# Mutating a nanobody against a Burkholderiales ATPase

The target is an ATPase with chaperone activity from Burkholderiales, possibly a single domain of it.

Target sequence: MSDEYQIHVPPSFYALYTDARQRLTVPLAELRQRSELCEDLAQHLSERAAAQHFGTGASTGSVLADCLRGLQAGPVVTPAEAVWVVHRLAELLGWPFLEPDDGQASAGD

Starting nanobody, numbered sequentially rather than by an antibody scheme: QVQLVESGGGLVQAEGSLRLSCLVSGDVSSYIIMGWYRQAPGKQREFVARIWNDGDTYYADSVRGRFTISKDNSKKTLYLQMGSLQPEDTAVYYCRLLARRRYWGQGTQVTVSS

The two are predicted to dock like this:
């Protein structure tokens, strides 16, 4: 067993980097580096997002949308990673996250 | 090829001041966050201060009011102004950069004697 076997990557993040046969599309070490960066971003953004929501009264939905736009506008993360980060920060805050879905009714905010 | 090099550490008396610098060398076209962490002997590395690329700052409670983080983008340098230093501030201080990858410096020792 390699030492890399002991590092946990969330299944939802792992899925971003698999092909149709569920094989990694990047080296495992890169997957881990990206996962750690994205978790760090989610943790840091959750702090700012909470401050924005409670400090300005902006809705949780609008705060999450702004975070997503900011991440997608820059080159630090991929578009798929940006969605993962925003979903993760919503989990950390206990906020609803509206996933893209053509038939699903919005929960509000 | 990105490197973070800290400087400005040393031995200082309690209630003294130090200014740490972290030079970012190499090709970093964009970043989200820079920050300072510290690690005392036998303890886990802990957060000290962070600055976002837009200038927003955040501090650990233990240093709020005593330490000031700042940056100079033209010099690619991050700073930590440390005032009212106490023996419990003794640690190796690390610079951190969150960009397309996460980068750490090698650290600079700060020792505060009573």
């Amino acid at each position: 067993m390699s030492d890399e076997y002991q590092i946990h990557v969330p299944p939802s993040f792992y899925a971003l980097y698999t092909d149709a046969r569920q094989r990694l599309t990047v080296p495992l070490a890169e997957l881990r580096q990206r996962s750690e960066l994205c978790e760090d971003l989610a943790q840091h953004l959750s702090e700012r997002a909470a401050a924005q929501h409670f400090g300005t009264g902006a809705s949780t939905g609008s705060v999450l949308a702004d975070c997503l736009r900011g991440l997608q506008a820059g080159p630090v993360v991929t578009p798929a990673e940006a969605v993962w980060v925003v979903h993760r920060l919503a989990e950390l805050l206990g906020w609803p996250f509206l996933e893209p879905d053509d038939g699903q009714a919005s929960a509000g905010d | 090829q990105v490197q973070l090099v800290e400087s400005g550490g040393g031995l200082v008396q309690a209630e003294g001041s130090l200014r740490l610098s972290c030079l970012v060398s190499g090709d970093v076209s964009s970043y989200i966050i820079m920050g300072w962490y510290r690690q005392a002997p036998g303890k886990q590395r802990e957060f000290v201060a962070r600055i976002w690329n837009d200038g927003d700052t955040y501090y650990a409670d233990s240093v709020r009011g005593r330490f000031t983080i700042s940056k100079d983008n033209s010099k690619k340098t991050l700073y930590l102004q440390m005032g009212s230093l106490q023996p419990e501030d003794t640690a190796v201080y690390y610079c951190r950069l969150l960009a397309r990858r996460r980068y750490w410096g090698q650290g600079t020792q700060v020792t505060v004697s009573s």

All structures and binding effects here are predictions from computer-modelled interfaces, not measurements.

## Asp56 to Glu and Ala99 to Tyr

Let's talk about Asp56 to Glu with Ala99 to Tyr. The pair is predicted to hurt binding badly. In the parent sequence, Asp56 in binder loop CDR2 forms a salt bridge with target Arg48, while Ala99 in CDR3 grazes target Leu37 and Val76. The mutant cannot be placed reliably on the target. Glu keeps the charge but reaches further, and Tyr adds much bulk, so either could spoil the fit.

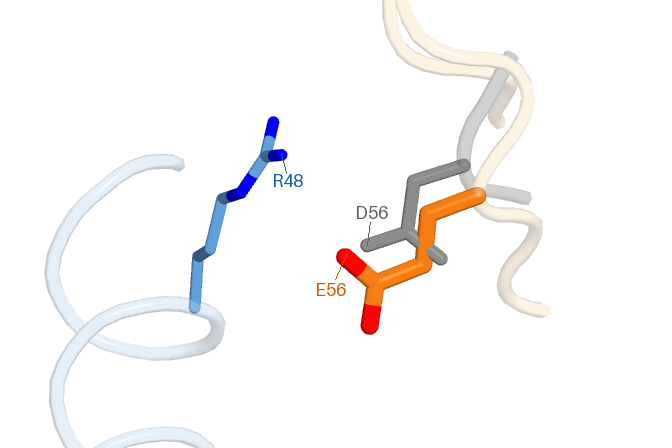
Asp56 to Glu beside target Arg48, with the old side chain gray, the new one orange and the target blue. Throughout, dashed lines are the polar contacts of just the one model drawn; the discussion ignores those that don't recur across predictions.

## Asp54 to Arg

Variant Asp54 to Arg, scored against the target, shows a large loss in predicted affinity. Binder Asp54, in CDR2, also pairs with target Arg48, and the mutant finds no convincing binding position. Reversing the charge probably turns attraction into repulsion.

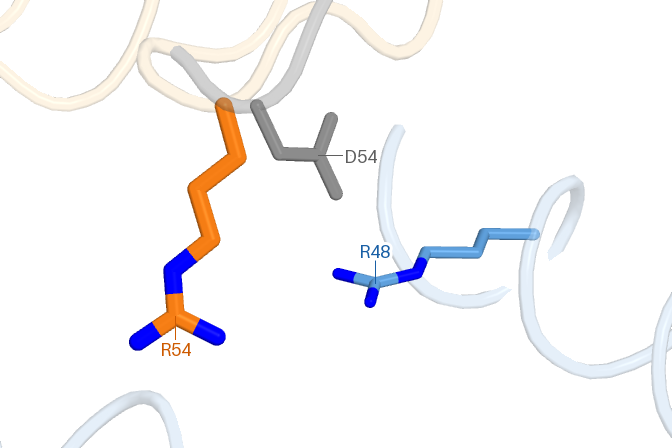
Asp54 to Arg beside target Arg48.

## Arg101 to Ser

Under Arg101 to Ser, the interface is expected to become much weaker. Arg101, in CDR3, hydrogen-bonds to target Gln33. Ser may be too short to reach that partner, though the mutant's placement is too uncertain to confirm this.

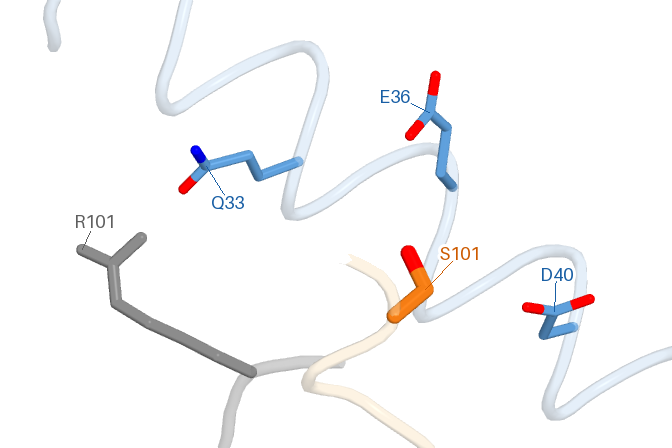
Arg101 to Ser, overlaid on the parent's pose, with target Gln33, Glu36 and Asp40.

## Leu98 to Arg

Let's take Leu98 to Arg. It severely hurts predicted binding. Leu98, in CDR3, rests against target Leu37, and no dependable complex emerges for the mutant. A long, charged side chain is likely a poor match for this nonpolar spot.

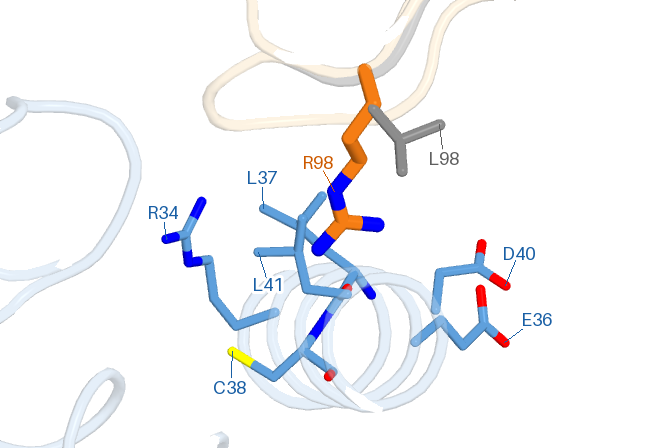
Leu98 to Arg, overlaid on the parent's pose, with target residues including Leu37, Asp40 and Leu41.

## Asn53 to Ser

Variant Asn53 to Ser gives a gain in predicted affinity. Neither side chain at this CDR2 position keeps a steady contact with the target, but binder Leu98 now also meets target Leu41. The smaller residue may let the nanobody settle differently, although the contacts offer no direct explanation. This mutant becomes the parent sequence.

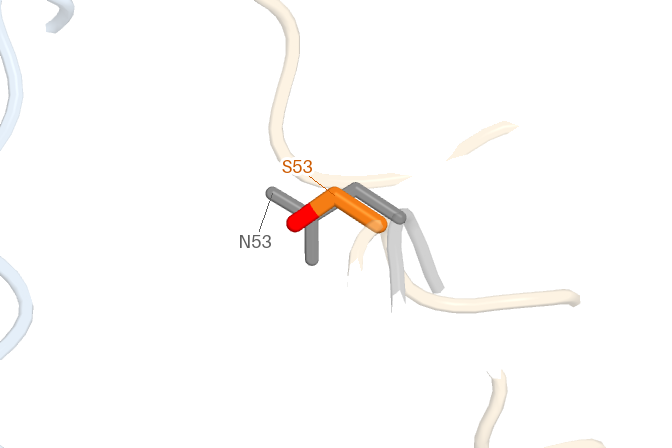
Asn53 to Ser, with no target residue near enough to draw.

## Arg102 to Thr

Under Arg102 to Thr, the modelled interface becomes weaker. Arg102, in CDR3, lies along target Glu36, Leu37 and Asp40 and forms salt bridges with both acids. Thr only brushes Leu37, and binder Leu98 loses its contact with target Leu41. This acidic stretch of helix seems to suit a long, positive side chain.

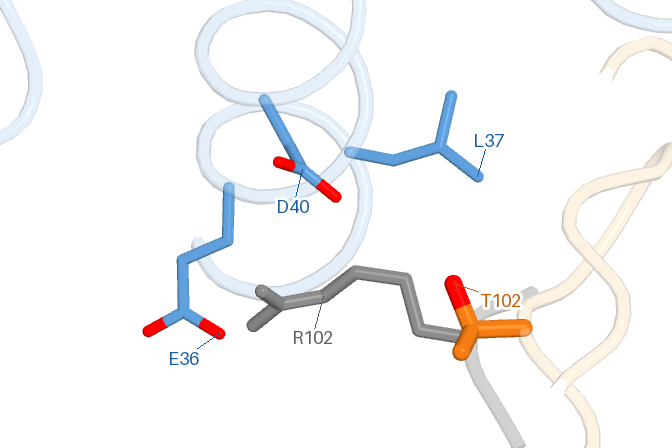
Arg102 to Thr with target Glu36, Leu37 and Asp40.

## Ser30 to Asp

Let's look at Ser30 to Asp. It is predicted to hurt binding. This CDR1 residue sits against target Pro75 both before and after, so the contacts do not explain the loss. One possibility is the cost of holding a charge beside a nonpolar loop.

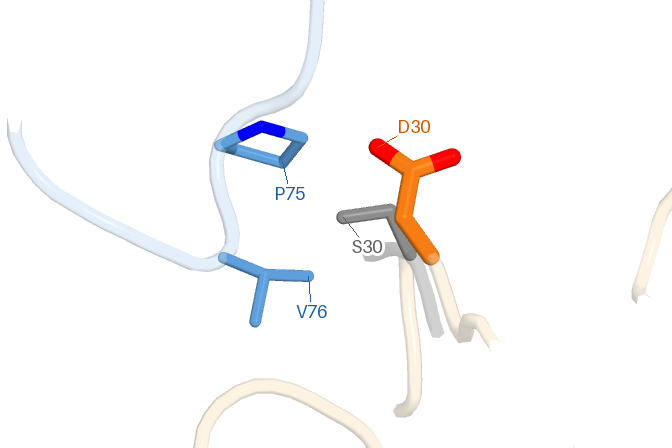
Ser30 to Asp with target Pro75 and Val76.

## Ser30 to Gly and Leu98 to Thr

The variant combining Ser30 to Gly and Leu98 to Thr shows a steep loss in computed affinity. In the parent sequence, Ser30 touches target Pro75, and Leu98 nestles among target Leu37, Asp40 and Leu41. The mutant has no trustworthy pose. Gly could loosen CDR1, and the shorter, more polar Thr could cover the leucines poorly, but the effects cannot be separated.

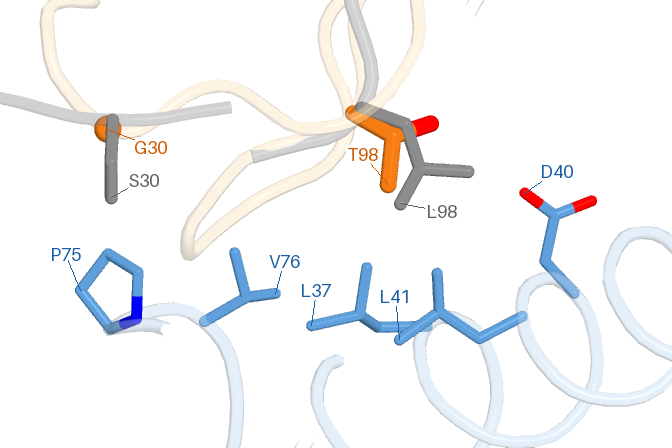
Leu98 to Thr and Ser30 to Gly with target Leu37, Asp40, Leu41, Pro75 and Val76.

## Asp56 to Ser and Arg100 to Tyr

Under Asp56 to Ser and Arg100 to Tyr, the interface is predicted to become far weaker. Binder Asp56 pairs with target Arg48. Arg100, in CDR3, hydrogen-bonds through its backbone to target Arg34, bonds to the backbone of target Pro75 and leans on Val76. The mutant's contacts are unresolved. Ser cannot form a salt bridge and Tyr may not reproduce arginine's hydrogen bonding, so either could be responsible.

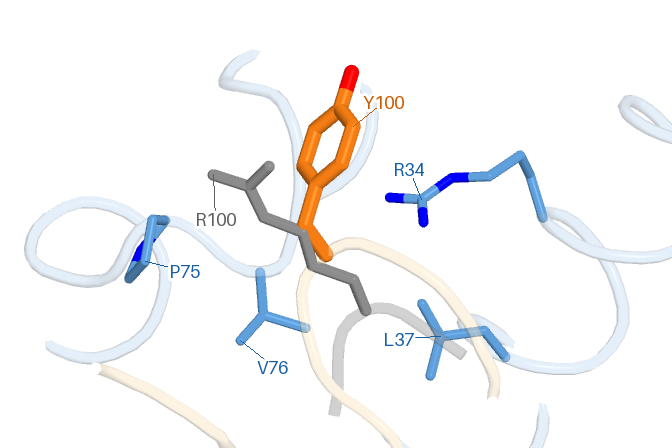
Arg100 to Tyr with target Arg34, Leu37, Pro75 and Val76.

## Ala99 to Met

Let's talk about Ala99 to Met. It greatly hurts predicted binding. Binder Ala99 only skims target Leu37 and Val76, yet with Met the nanobody no longer docks convincingly. There may be room here only for a small side chain, which would also fit the earlier mutant containing Tyr99.

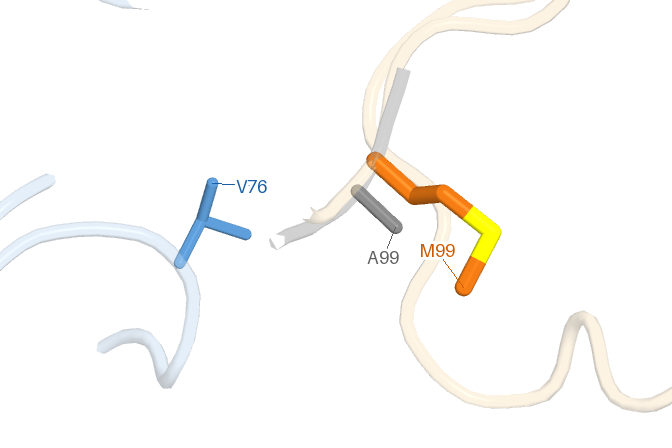
Ala99 to Met beside target Val76.

## Ile32 to Ala and Asp56 to Arg

Scored against the target, Ile32 to Ala with Asp56 to Arg brings a large predicted loss in affinity. Ile32, in CDR1, makes hydrophobic contact with target Leu41 and Val76, while binder Asp56 pairs with target Arg48. No reliable arrangement is found for the mutant. Lost nonpolar surface and repulsion from Arg48 are both plausible causes.

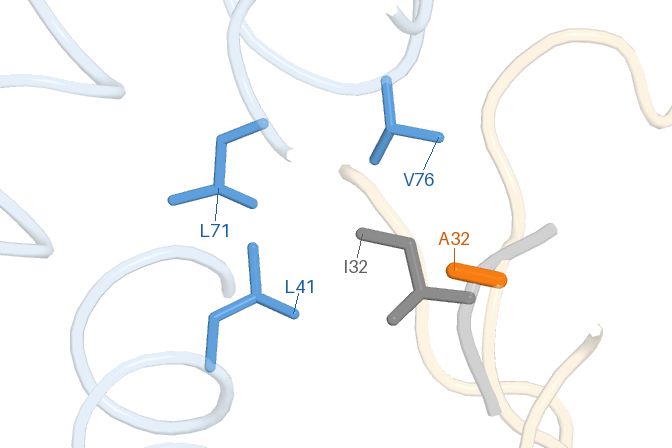
Ile32 to Ala, overlaid on the parent's pose, with target Leu41, Leu71 and Val76.

## Arg50 to Ser and Trp52 to Tyr

Under Arg50 to Ser and Trp52 to Tyr, both in CDR2, the interface is expected to become stronger. Binder Arg50 lies against target His44, hydrogen-bonds to it and forms a salt bridge with target Glu47, whereas Ser keeps only a faint touch on His44. Binder Trp52 covers target His44, Leu45 and Arg48. Tyr stays against Leu45 and Arg48 and hydrogen-bonds to the His44 backbone.

Elsewhere in the binder, framework Tyr37 gains a hydrogen bond to target His44, and Tyr58 comes to rest on target Arg48. The smaller side chains may let these neighbours approach the helix, outweighing the lost salt bridge, but neither mutation can be credited alone. Both join Ser53 in the parent sequence.

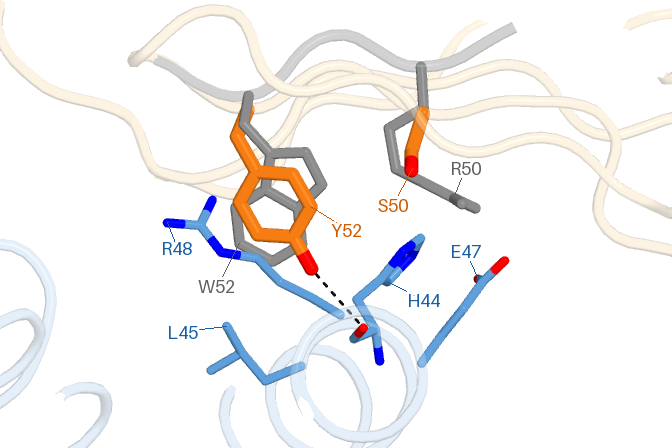
Trp52 to Tyr and Arg50 to Ser with target His44, Leu45, Glu47 and Arg48.

## Tyr31 to Asp and Tyr58 to Glu

Let's consider Tyr31 to Asp with Tyr58 to Glu. Together they sharply reduce predicted binding. Tyr31, in CDR1, has only marginal contact with target Val76, while Tyr58, in CDR2, lies across target Glu47 and Arg48. The mutant's position is uncertain. Both mutations trade a ring for an acid, and Glu58 might be repelled by target Glu47, though its share of the loss is unknown.

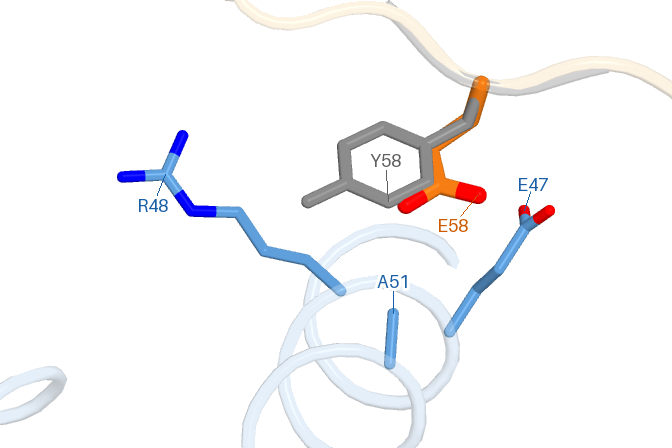
Tyr58 to Glu, overlaid on the parent's pose, with target Glu47, Arg48 and Ala51.

## Tyr52 to Arg

Variant Tyr52 to Arg shows a large loss in computed affinity. Binder Tyr52 bonds to the backbone of target His44 and sits against Leu45 and Arg48, whereas the mutant yields no credible complex. Since Trp and Tyr both make contacts here, the site probably favors an aromatic ring over a positive charge next to target Arg48.

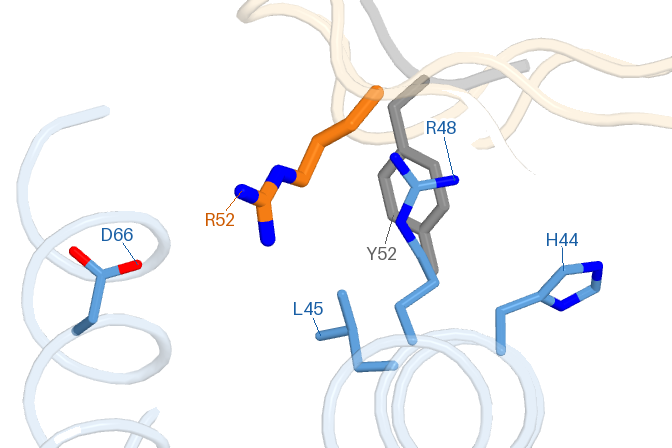
Tyr52 to Arg with target His44, Leu45, Arg48 and Asp66.

## Ala99 to Trp and Arg102 to His

Under Ala99 to Trp and Arg102 to His, the modelled interface becomes much weaker. Binder Ala99 lightly touches target Leu37 and Val76, and binder Arg102 forms salt bridges with target Glu36 and Asp40. The mutant cannot be positioned with confidence. Trp may crowd the site, and the shorter, mostly neutral His is unlikely to keep the bridges. Both readings agree with the single mutants at these positions.

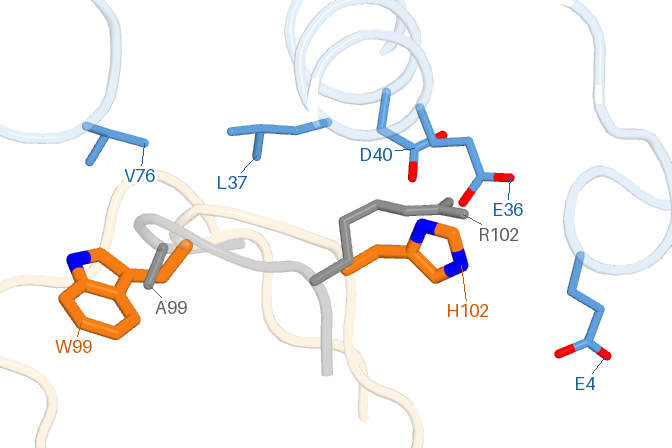
Arg102 to His and Ala99 to Trp with target residues including Glu36, Leu37, Asp40 and Val76.

## Leu98 to Met

Let's turn to Leu98 to Met. It leaves predicted binding about the same. Binder Leu98 contacts target Leu37, Asp40 and Leu41, and Met retains Asp40 and Leu41. A hydrophobic side chain of similar size appears sufficient. With no clear gain, the parent sequence keeps Leu.

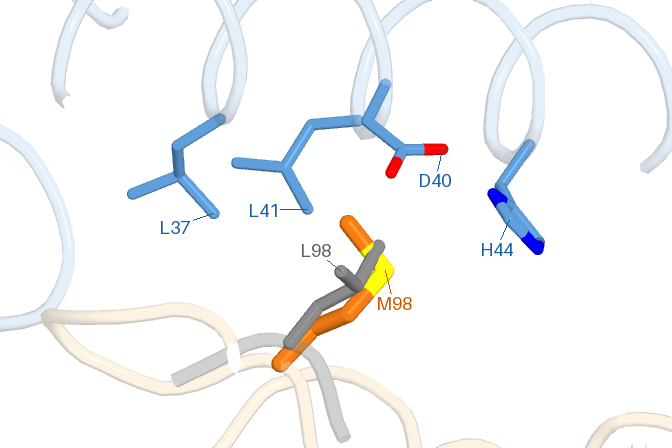
Leu98 to Met with target Leu37, Asp40, Leu41 and His44.

## Tyr52 to Arg and Tyr59 to Phe

Variant Tyr52 to Arg plus Tyr59 to Phe gives a heavy loss in predicted affinity. Binder Tyr52 engages target His44, Leu45 and Arg48, while Tyr59, also in CDR2, just reaches target Glu47. The mutant has no well-defined binding position. Arg52 alone already causes a large predicted loss, so this says little about Phe59.

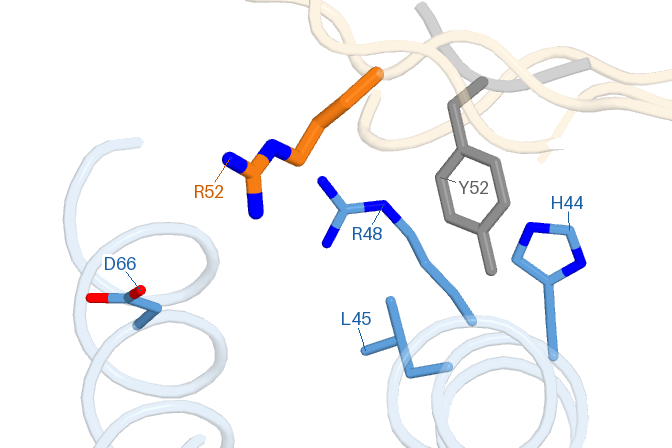
Tyr52 to Arg with target His44, Leu45, Arg48 and Asp66.

## Ile33 to Val

Under Ile33 to Val, the predicted interface becomes neither clearly stronger nor weaker. Both branched side chains at this CDR1 position rest on target His44. Binder Leu98 gains contact with His44 while binder Tyr58 loses contact with target Glu47, changes that may roughly cancel. The parent sequence keeps Ile.

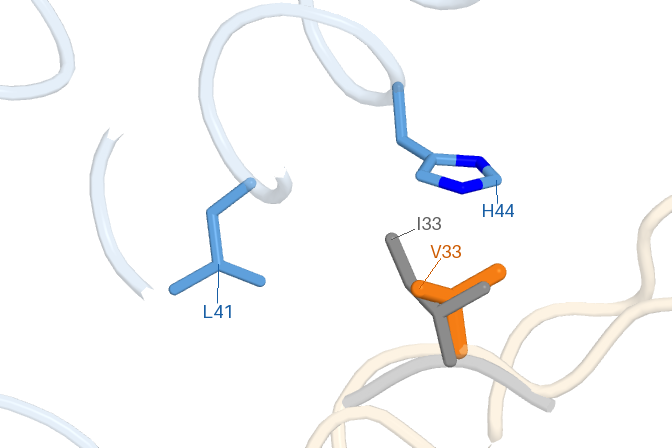
Ile33 to Val with target Leu41 and His44.

## The final design and what the target favors

The best design carries Arg50 to Ser, Trp52 to Tyr and Asn53 to Ser. It is predicted to bind far better than the starting nanobody, with moderate confidence in the modelled interface.

Final sequence: QVQLVESGGGLVQAEGSLRLSCLVSGDVSSYIIMGWYRQAPGKQREFVASIYSDGDTYYADSVRGRFTISKDNSKKTLYLQMGSLQPEDTAVYYCRLLARRRYWGQGTQVTVSS

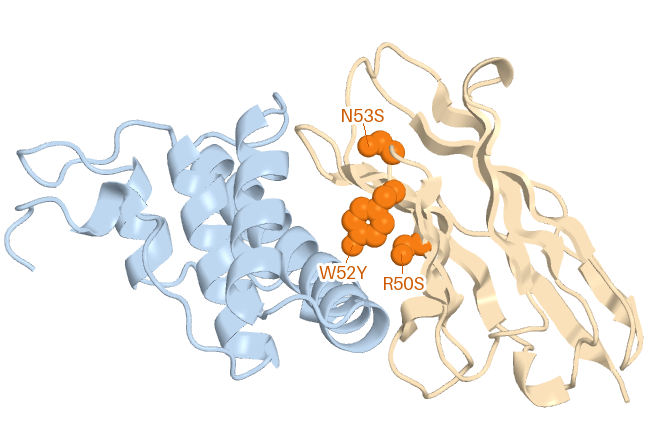
The final complex, with the target pale blue, the binder pale orange and side chains that differ from the start as orange spheres.

The predictions favor a binder that matches the charges along the target's helical face. Binder Asp54 and Asp56 pair with target Arg48, although only Asp54 is tested alone. Binder Arg96 and Arg102 meet target Asp40, and Arg102 also reaches Glu36. Binder Arg100 adds hydrogen bonds to target Arg34 and Pro75.

Between the charged sites, the models favor medium-sized hydrophobic side chains on the binder: Leu or Met at 98 and Ile at 32 against target Leu41, and Ile or Val at 33 against target His44. The binder's aromatic Tyr37, Phe47, Tyr52 and Tyr58 cover the target from His44 to Arg48. Tyr52 is favored together with a small Ser50, and Ser is preferred to Asn at 53.

The predictions argue against Arg at binder positions 52, 54 or 98, Asp at 30, bulk at 99 and shortening Arg102. They also favor keeping Arg101 over Ser, even though its hydrogen bond to target Gln33 is not among the final design's contacts.